# Substitutions in a minibinder against a Listeria phosphatase domain protein

The target was the phosphotyrosine protein phosphatase I domain-containing protein from Listeria.

Target sequence: MNILLICTGNTCRSPMAEGILRKARPDVFVRSRGLSAKEGAPLSAEAERILRDEGLLFSHEAHQLRQEDLAWADKIFVMTAAQLALLRSIFPVEEKKFALISLEGKDIFDPFSGGEVEYRLAFDALRTAIYERFL

Starting binder: SEEEAREHDRRRGELIGQAKGVLLALEEGADVAVGQAKLRVILAKMNALPLSTPFSEAVKASIRRNL

Modelled complex:
Amino acid sequence: MNILLICTGNTCRSPMAEGILRKARPDVFVRSRGLSAKEGAPLSAEAERILRDEGLLFSHEAHQLRQEDLAWADKIFVMTAAQLALLRSIFPVEEKKFALISLEGKDIFDPFSGGEVEYRLAFDALRTAIYERFL
Amino acid sequence: SEEEAREHDRRRGELIGQAKGVLLALEEGADVAVGQAKLRVILAKMNALPLSTPFSEAVKASIRRNL
């Protein structure tokens, strides 16, 4: 099963989610992408630190979402309702592939402008959402 | 030429990313007039590139719906 994880920049939420999901479900194939990513950008320092501390760190560079990714994915998970609405509006053919990562329908807060506390909260929210969905 | 085609593909990708970023900001409640001004500039630049892809046309259509 091919799972695509999307956030805005692909340096914070979606790489953290990718690390969590790869560990939780080693039997699935996982990619992460950004809606508006700067190609090749490294993980944010805070995301890298958390992934390292949790033993989930992997080699990652930011990549923008491309058409090939939509075709590859069986299911596509996004962080926020706004992201979900946008993707369904742009790509109606793939509408049924898109869902919020949170089964409860909660947005995963963007920690980008925050510090260690904000990144920890986002990571913990992602871990909870992924465990509920995939375990 | 192959070099020109690669540069156009790279530029197209950059514009698509910029457009999705502005469209997302509008979904999140950003100032409509500011967002539309940015989208008009991006759309004009996308239309100036030769050849398009289905992906780029889907993004352009979304831009037009927000203008």

All structures and binding outcomes here were computed, and none has been checked by experiment.

## K20→R, E28→R and P54→E

Per the model, K20→R and E28→R in helix 1, with P54→E in helix 3, probably lowered affinity sharply. In the starting binder, the first parent, K20 lay against target L35 and hydrogen-bonded to its backbone, E28 rested on target A82, and P54 grazed target Q67. The variant could not be placed reliably, leaving the cause unresolved.

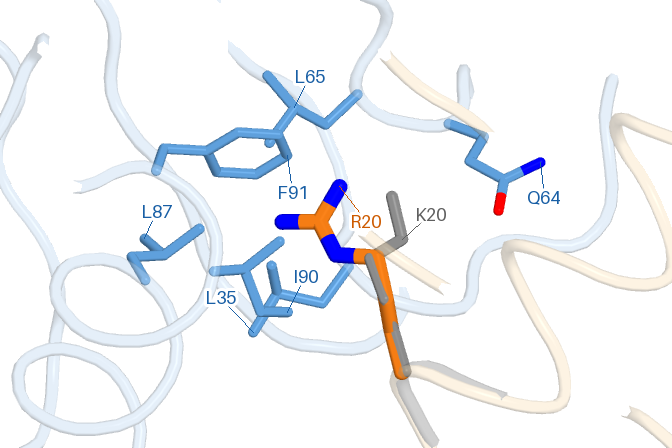
K20→R overlaid on the parent's pose near target L35, I90 and F91, with the old side chain gray, the new one orange and target residues blue. Dashes in these pictures mark polar contacts in a single prediction; only those that persist from model to model count as bonds in the text.

## F55→N

Compared with the parent, the binder carrying F55→N showed a large loss of predicted affinity. F55, in helix 3, had nestled among target L65, R66, Q67, L70 and F91. No dependable pose emerged with asparagine, which is probably too small and polar for this largely hydrophobic patch.

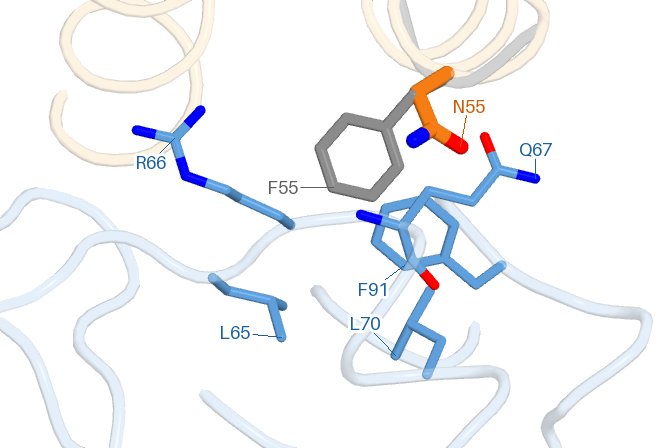
F55→N overlaid on the parent's pose, with target L65, R66, Q67, L70 and F91.

## L23→I

Modeling suggested that, upon L23→I, the binder lost much of its affinity. L23 in helix 1 had leaned on target L86, whereas the variant's placement was uncertain. Isoleucine is similarly hydrophobic but branches nearer the backbone, so shape may matter here.

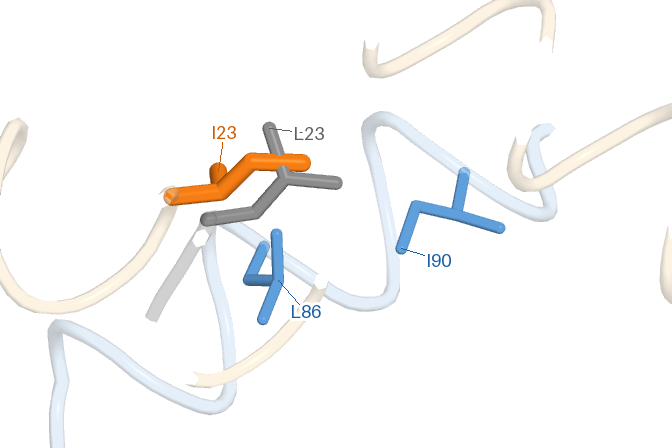
L23→I beside target L86 and I90.

## A58→K and S62→F

Per the model, A58→K with S62→F, both in helix 3, probably weakened binding greatly. The original side chains had scarcely reached the target. K58 now met target F91, and F62 covered target L86, S89 and I90. However, binder F55 left target L65 and L70, and binder R65 lost its hydrogen bond to the target S89 backbone. The added bulk may have displaced the helix.

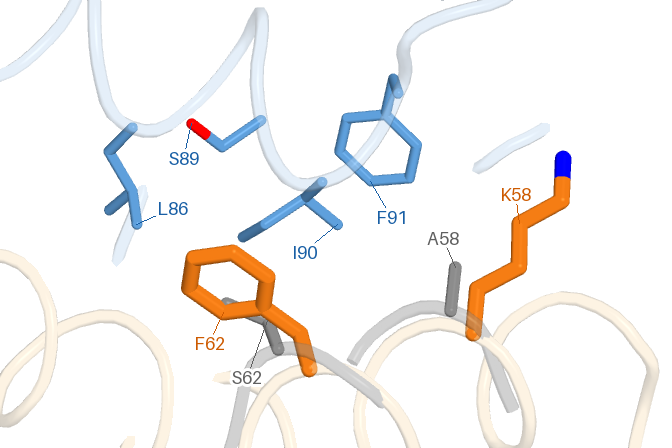
S62→F and A58→K with target L86, S89, I90 and F91.

## G13→Q and A58→K

Relative to the parent, the binder carrying G13→Q and A58→K showed a gain in predicted affinity and became the new parent. In helix 1, Q13 kept glycine's backbone hydrogen bond to target Q64 and added packing against target R66, while K58 again met target F91. Binder D9 gained a salt bridge to target R66 and binder K20 reached target I90, although binder G17 and F55 lost target Q64 and L70, respectively. Fuller engagement of target R66 may have helped, but neither substitution was tested alone.

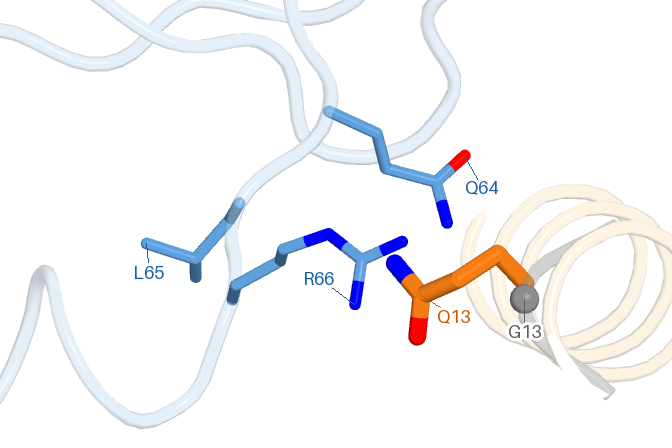
G13→Q beside target Q64, L65 and R66.

## Q13→F and E28→L

Modeling suggested that affinity fell steeply upon Q13→F and E28→L. Q13 had engaged target Q64 and R66, and E28 had touched target A82 in the starting design. Both substitutions traded polar groups for hydrophobic ones, but without a reliable pose, contacts could not explain the loss.

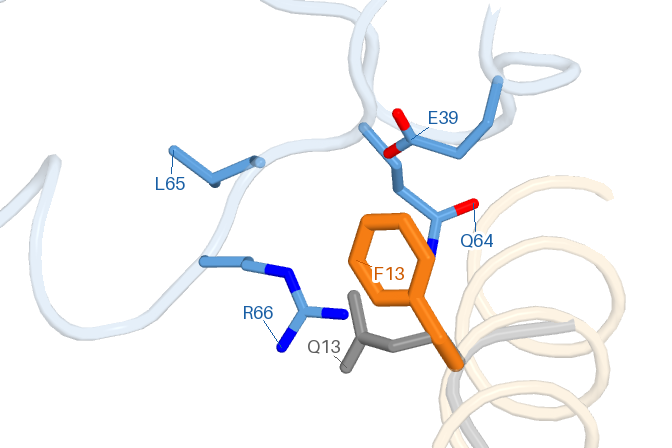
Q13→F overlaid on the parent's pose, with target E39, Q64, L65 and R66.

## G21→S and F55→Y

According to the model, G21→S with F55→Y probably lowered affinity. Binder position 21, in helix 1, only brushed target S36 either way. Y55 kept phenylalanine's packing on target R66, Q67 and F91 and added a backbone hydrogen bond to Q67, but exchanged packing on target L65 for a hydrogen bond to its backbone. Binder G17 also lost its hydrogen bond to target S36. The new polar contacts apparently did not repay these losses.

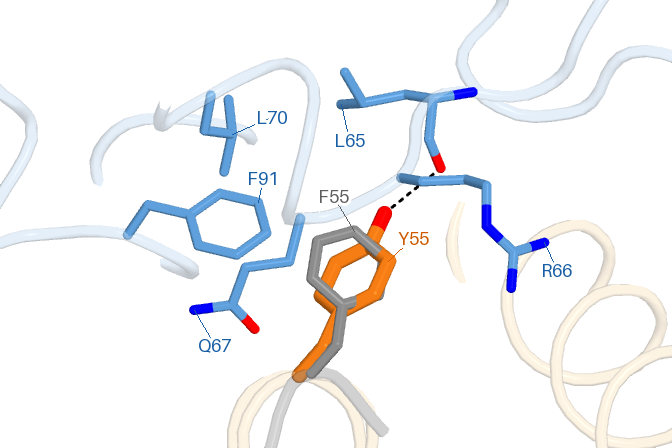
F55→Y among target L65, R66, Q67, L70 and F91.

## I16→L and L24→V

Against the parent, the binder carrying I16→L and L24→V in helix 1 showed a large drop in computed affinity. I16 had skimmed target Q64, while L24 sat against target A82 and Q83. Valine may be too short for that surface, though the variant gave no trustworthy pose to support this.

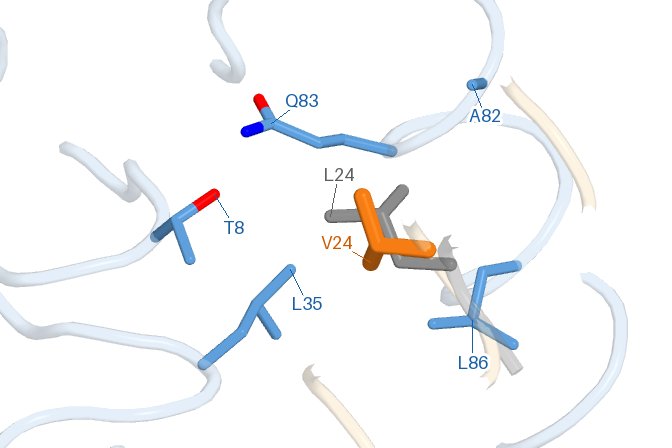
L24→V near target T8, L35, A82, Q83 and L86.

## L23→F and E27→Q

Modeling suggested that, upon L23→F and E27→Q, the binder lost affinity heavily. These helix 1 residues had contacted target L86 and A82, respectively, and the variant found no convincing placement. Together with the isoleucine result, this hinted that binder position 23 needs leucine's shape, although E27→Q may have contributed.

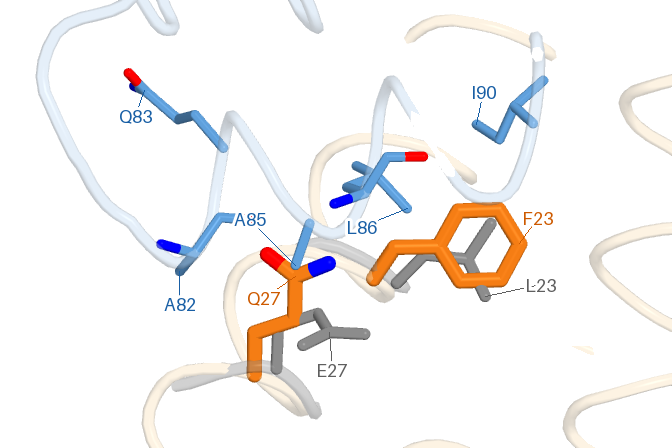
E27→Q and L23→F overlaid on the parent's pose near target A82, Q83, A85 and L86.

## K20→M, N47→D and K58→P

Per the model, K20→M, N47→D and K58→P together probably boosted affinity greatly, and this variant became the parent. M20 gave up lysine's hydrogen bond to the target L35 backbone, kept packing against target L35 and I90, and added target F91. An uncharged, flexible side chain plausibly suits these hydrophobic neighbors.

P58 touched target I90 as well as F91, while position 47 in helix 2 made no lasting contact before or after. Binder F55 regained target L70, and binder Q13 traded its hydrogen bond with target Q64 for one to the target L65 backbone.

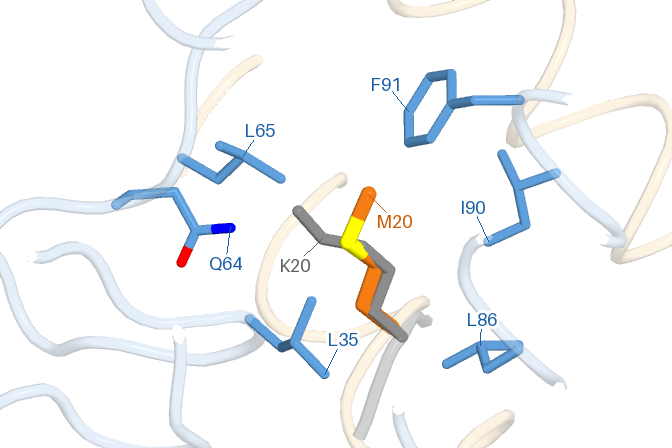
K20→M among target L35, L86, I90 and F91.

## Q13→E and V59→Y

Compared with the parent, the binder carrying Q13→E and V59→Y showed a loss of predicted affinity. E13 formed a salt bridge with target R66, but lost the hydrogen bond to target L65 and sat near the likewise negative target E39. Binder D9 lost its own bridge to that arginine, so the new charge may have gained little. In helix 3, Y59 pressed on target I90 and F91, which valine had only grazed, while binder M20 exchanged target F91 for L86 and binder L24 left target T8.

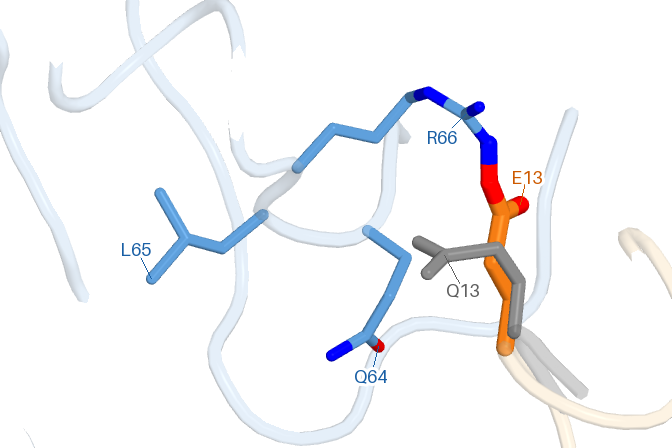
Q13→E beside target Q64, L65 and R66.

## G21→Q and L23→A

Modeling suggested that binding weakened greatly upon G21→Q and L23→A. Q21 turned a marginal contact with target S36 into a hydrogen bond, and A23 still touched target L86. Yet binder L24 and S62 lost their packing on target T8 and I90, respectively, and binder R65 lost a hydrogen bond to target S89. Shrinking the leucine may have unsettled its surroundings.

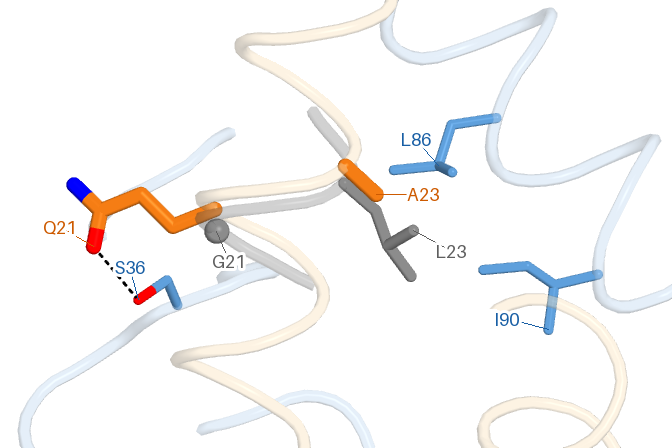
L23→A and G21→Q with target S36, L86 and I90.

## Q18→M

Per the model, Q18→M probably did not alter affinity appreciably, and the parent was kept. Both side chains at this helix 1 position only skimmed target S36, consistent with a peripheral site.

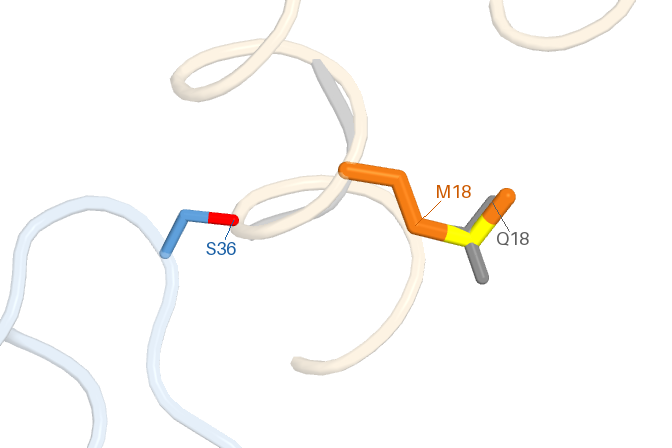
Q18→M near target S36.

## G21→H

Relative to the parent, the binder carrying G21→H showed essentially no change in predicted affinity and was not carried forward. Histidine, like glycine, hardly reached target S36. Binder L24 lost target T8, suggesting that this contact alone mattered little.

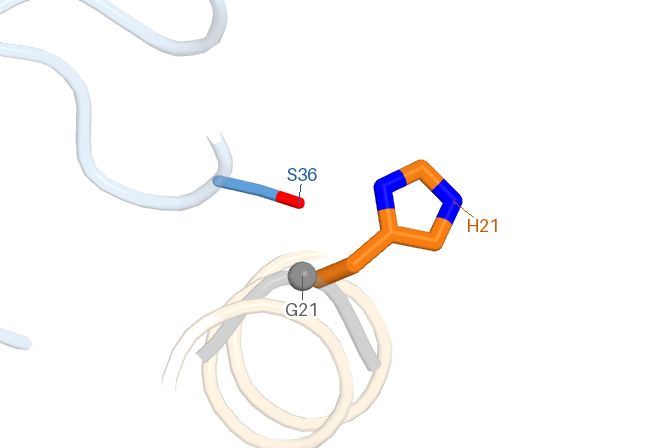
G21→H near target S36.

## G17→S and L24→G

Modeling suggested that, upon G17→S and L24→G in helix 1, the binder lost much of its affinity. S17 kept the backbone hydrogen bond to target S36, bonded to the target A37 backbone, and both bonded to and lay against target Q64. But where L24 had spanned target T8, A82, Q83 and L86, glycine merely brushed L86. Lost packing and glycine's poor helix propensity probably outweighed the new bonds.

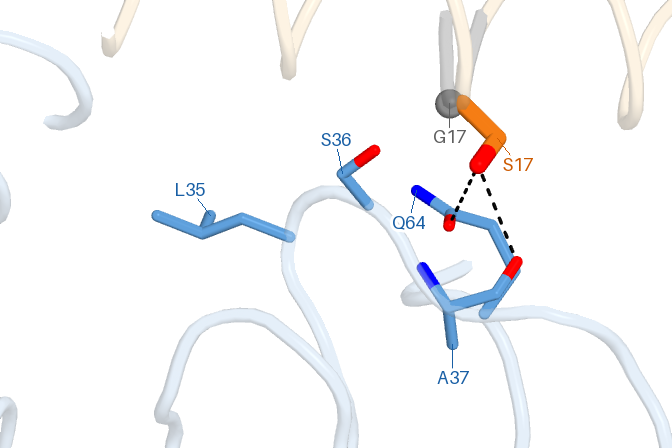
G17→S with target L35, S36, A37 and Q64.

## P58→K

Per the model, P58→K probably raised affinity, and the variant became the parent. Proline had touched target I90 and F91, whereas lysine kept only F91, and binder M20 lost target F91. The contacts therefore did not explain the gain, though removing proline may have steadied helix 3. This reversal also implied that the earlier triple substitution owed its benefit to K20→M, N47→D or both.

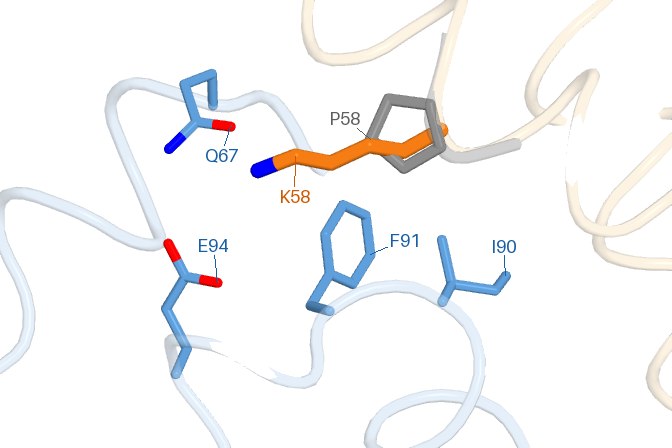
P58→K near target Q67, I90, F91 and E94.

## L24→P, E27→N and K58→V

Compared with the parent, the binder carrying L24→P, E27→N and K58→V showed a large loss of predicted affinity. Of leucine's partners, P24 retained only target L86, and N27 let go of target A82, which binder E28 picked up. V58 added target I90 alongside F91, but binder F55 lost target L70. Proline probably removed useful packing and may have distorted helix 1.

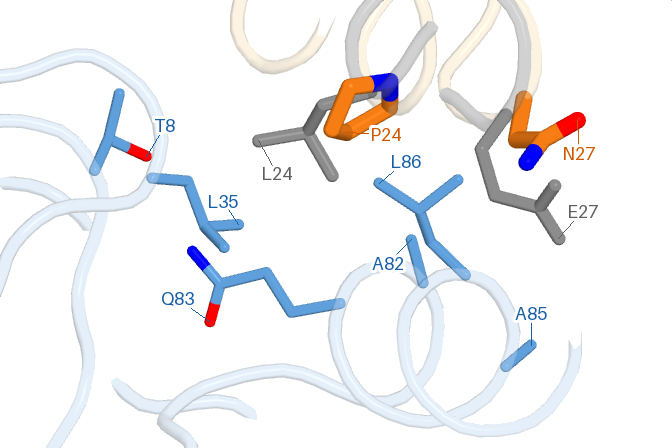
L24→P and E27→N near target T8, A82, Q83 and L86.

## The design with G13→Q, K20→M, N47→D and A58→K

The best design overall was the P58→K variant, with a confidently modeled interface and far better predicted binding than the start.

Final sequence: SEEEAREHDRRRQELIGQAMGVLLALEEGADVAVGQAKLRVILAKMDALPLSTPFSEKVKASIRRNL

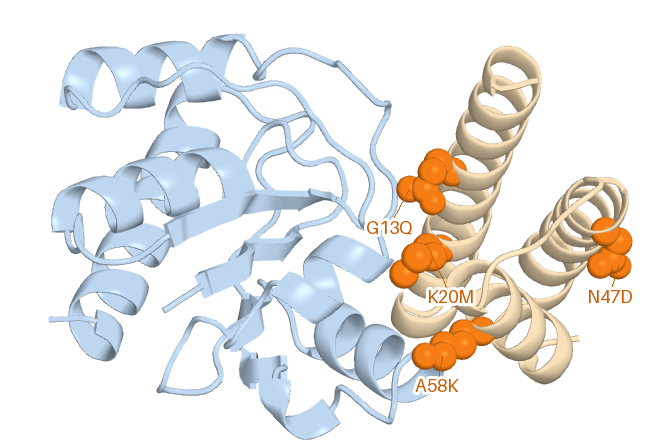
The final complex, with the target pale blue, the binder pale orange and side chains that differ from the start as orange spheres.

The predictions favored hydrophobic packing from binder helices 1 and 3: methionine at 20 against target L35 and I90, leucine at 23 against target L86, leucine at 24 across target T8, A82, Q83 and L86, and phenylalanine at 55 among target L65, R66, Q67, L70 and F91. At binder position 58, beside target F91, they preferred lysine to proline.

Around this core, the favored design paired acidic D9 and neutral Q13 with target R66, and used binder G17 and R65 for hydrogen bonds to target S36 and S89. Binder positions 18 and 21 tolerated methionine and histidine, respectively.

The predictions disfavored reshaping or shrinking the binder's leucines at 23 and 24, adding polarity at 55, placing acidic or aromatic residues at 13, and adding aromatic bulk at 59 or 62. Of these changes, only L23→I and F55→N were tested alone. Extra contacts generally did not help when they came at the expense of existing hydrophobic packing.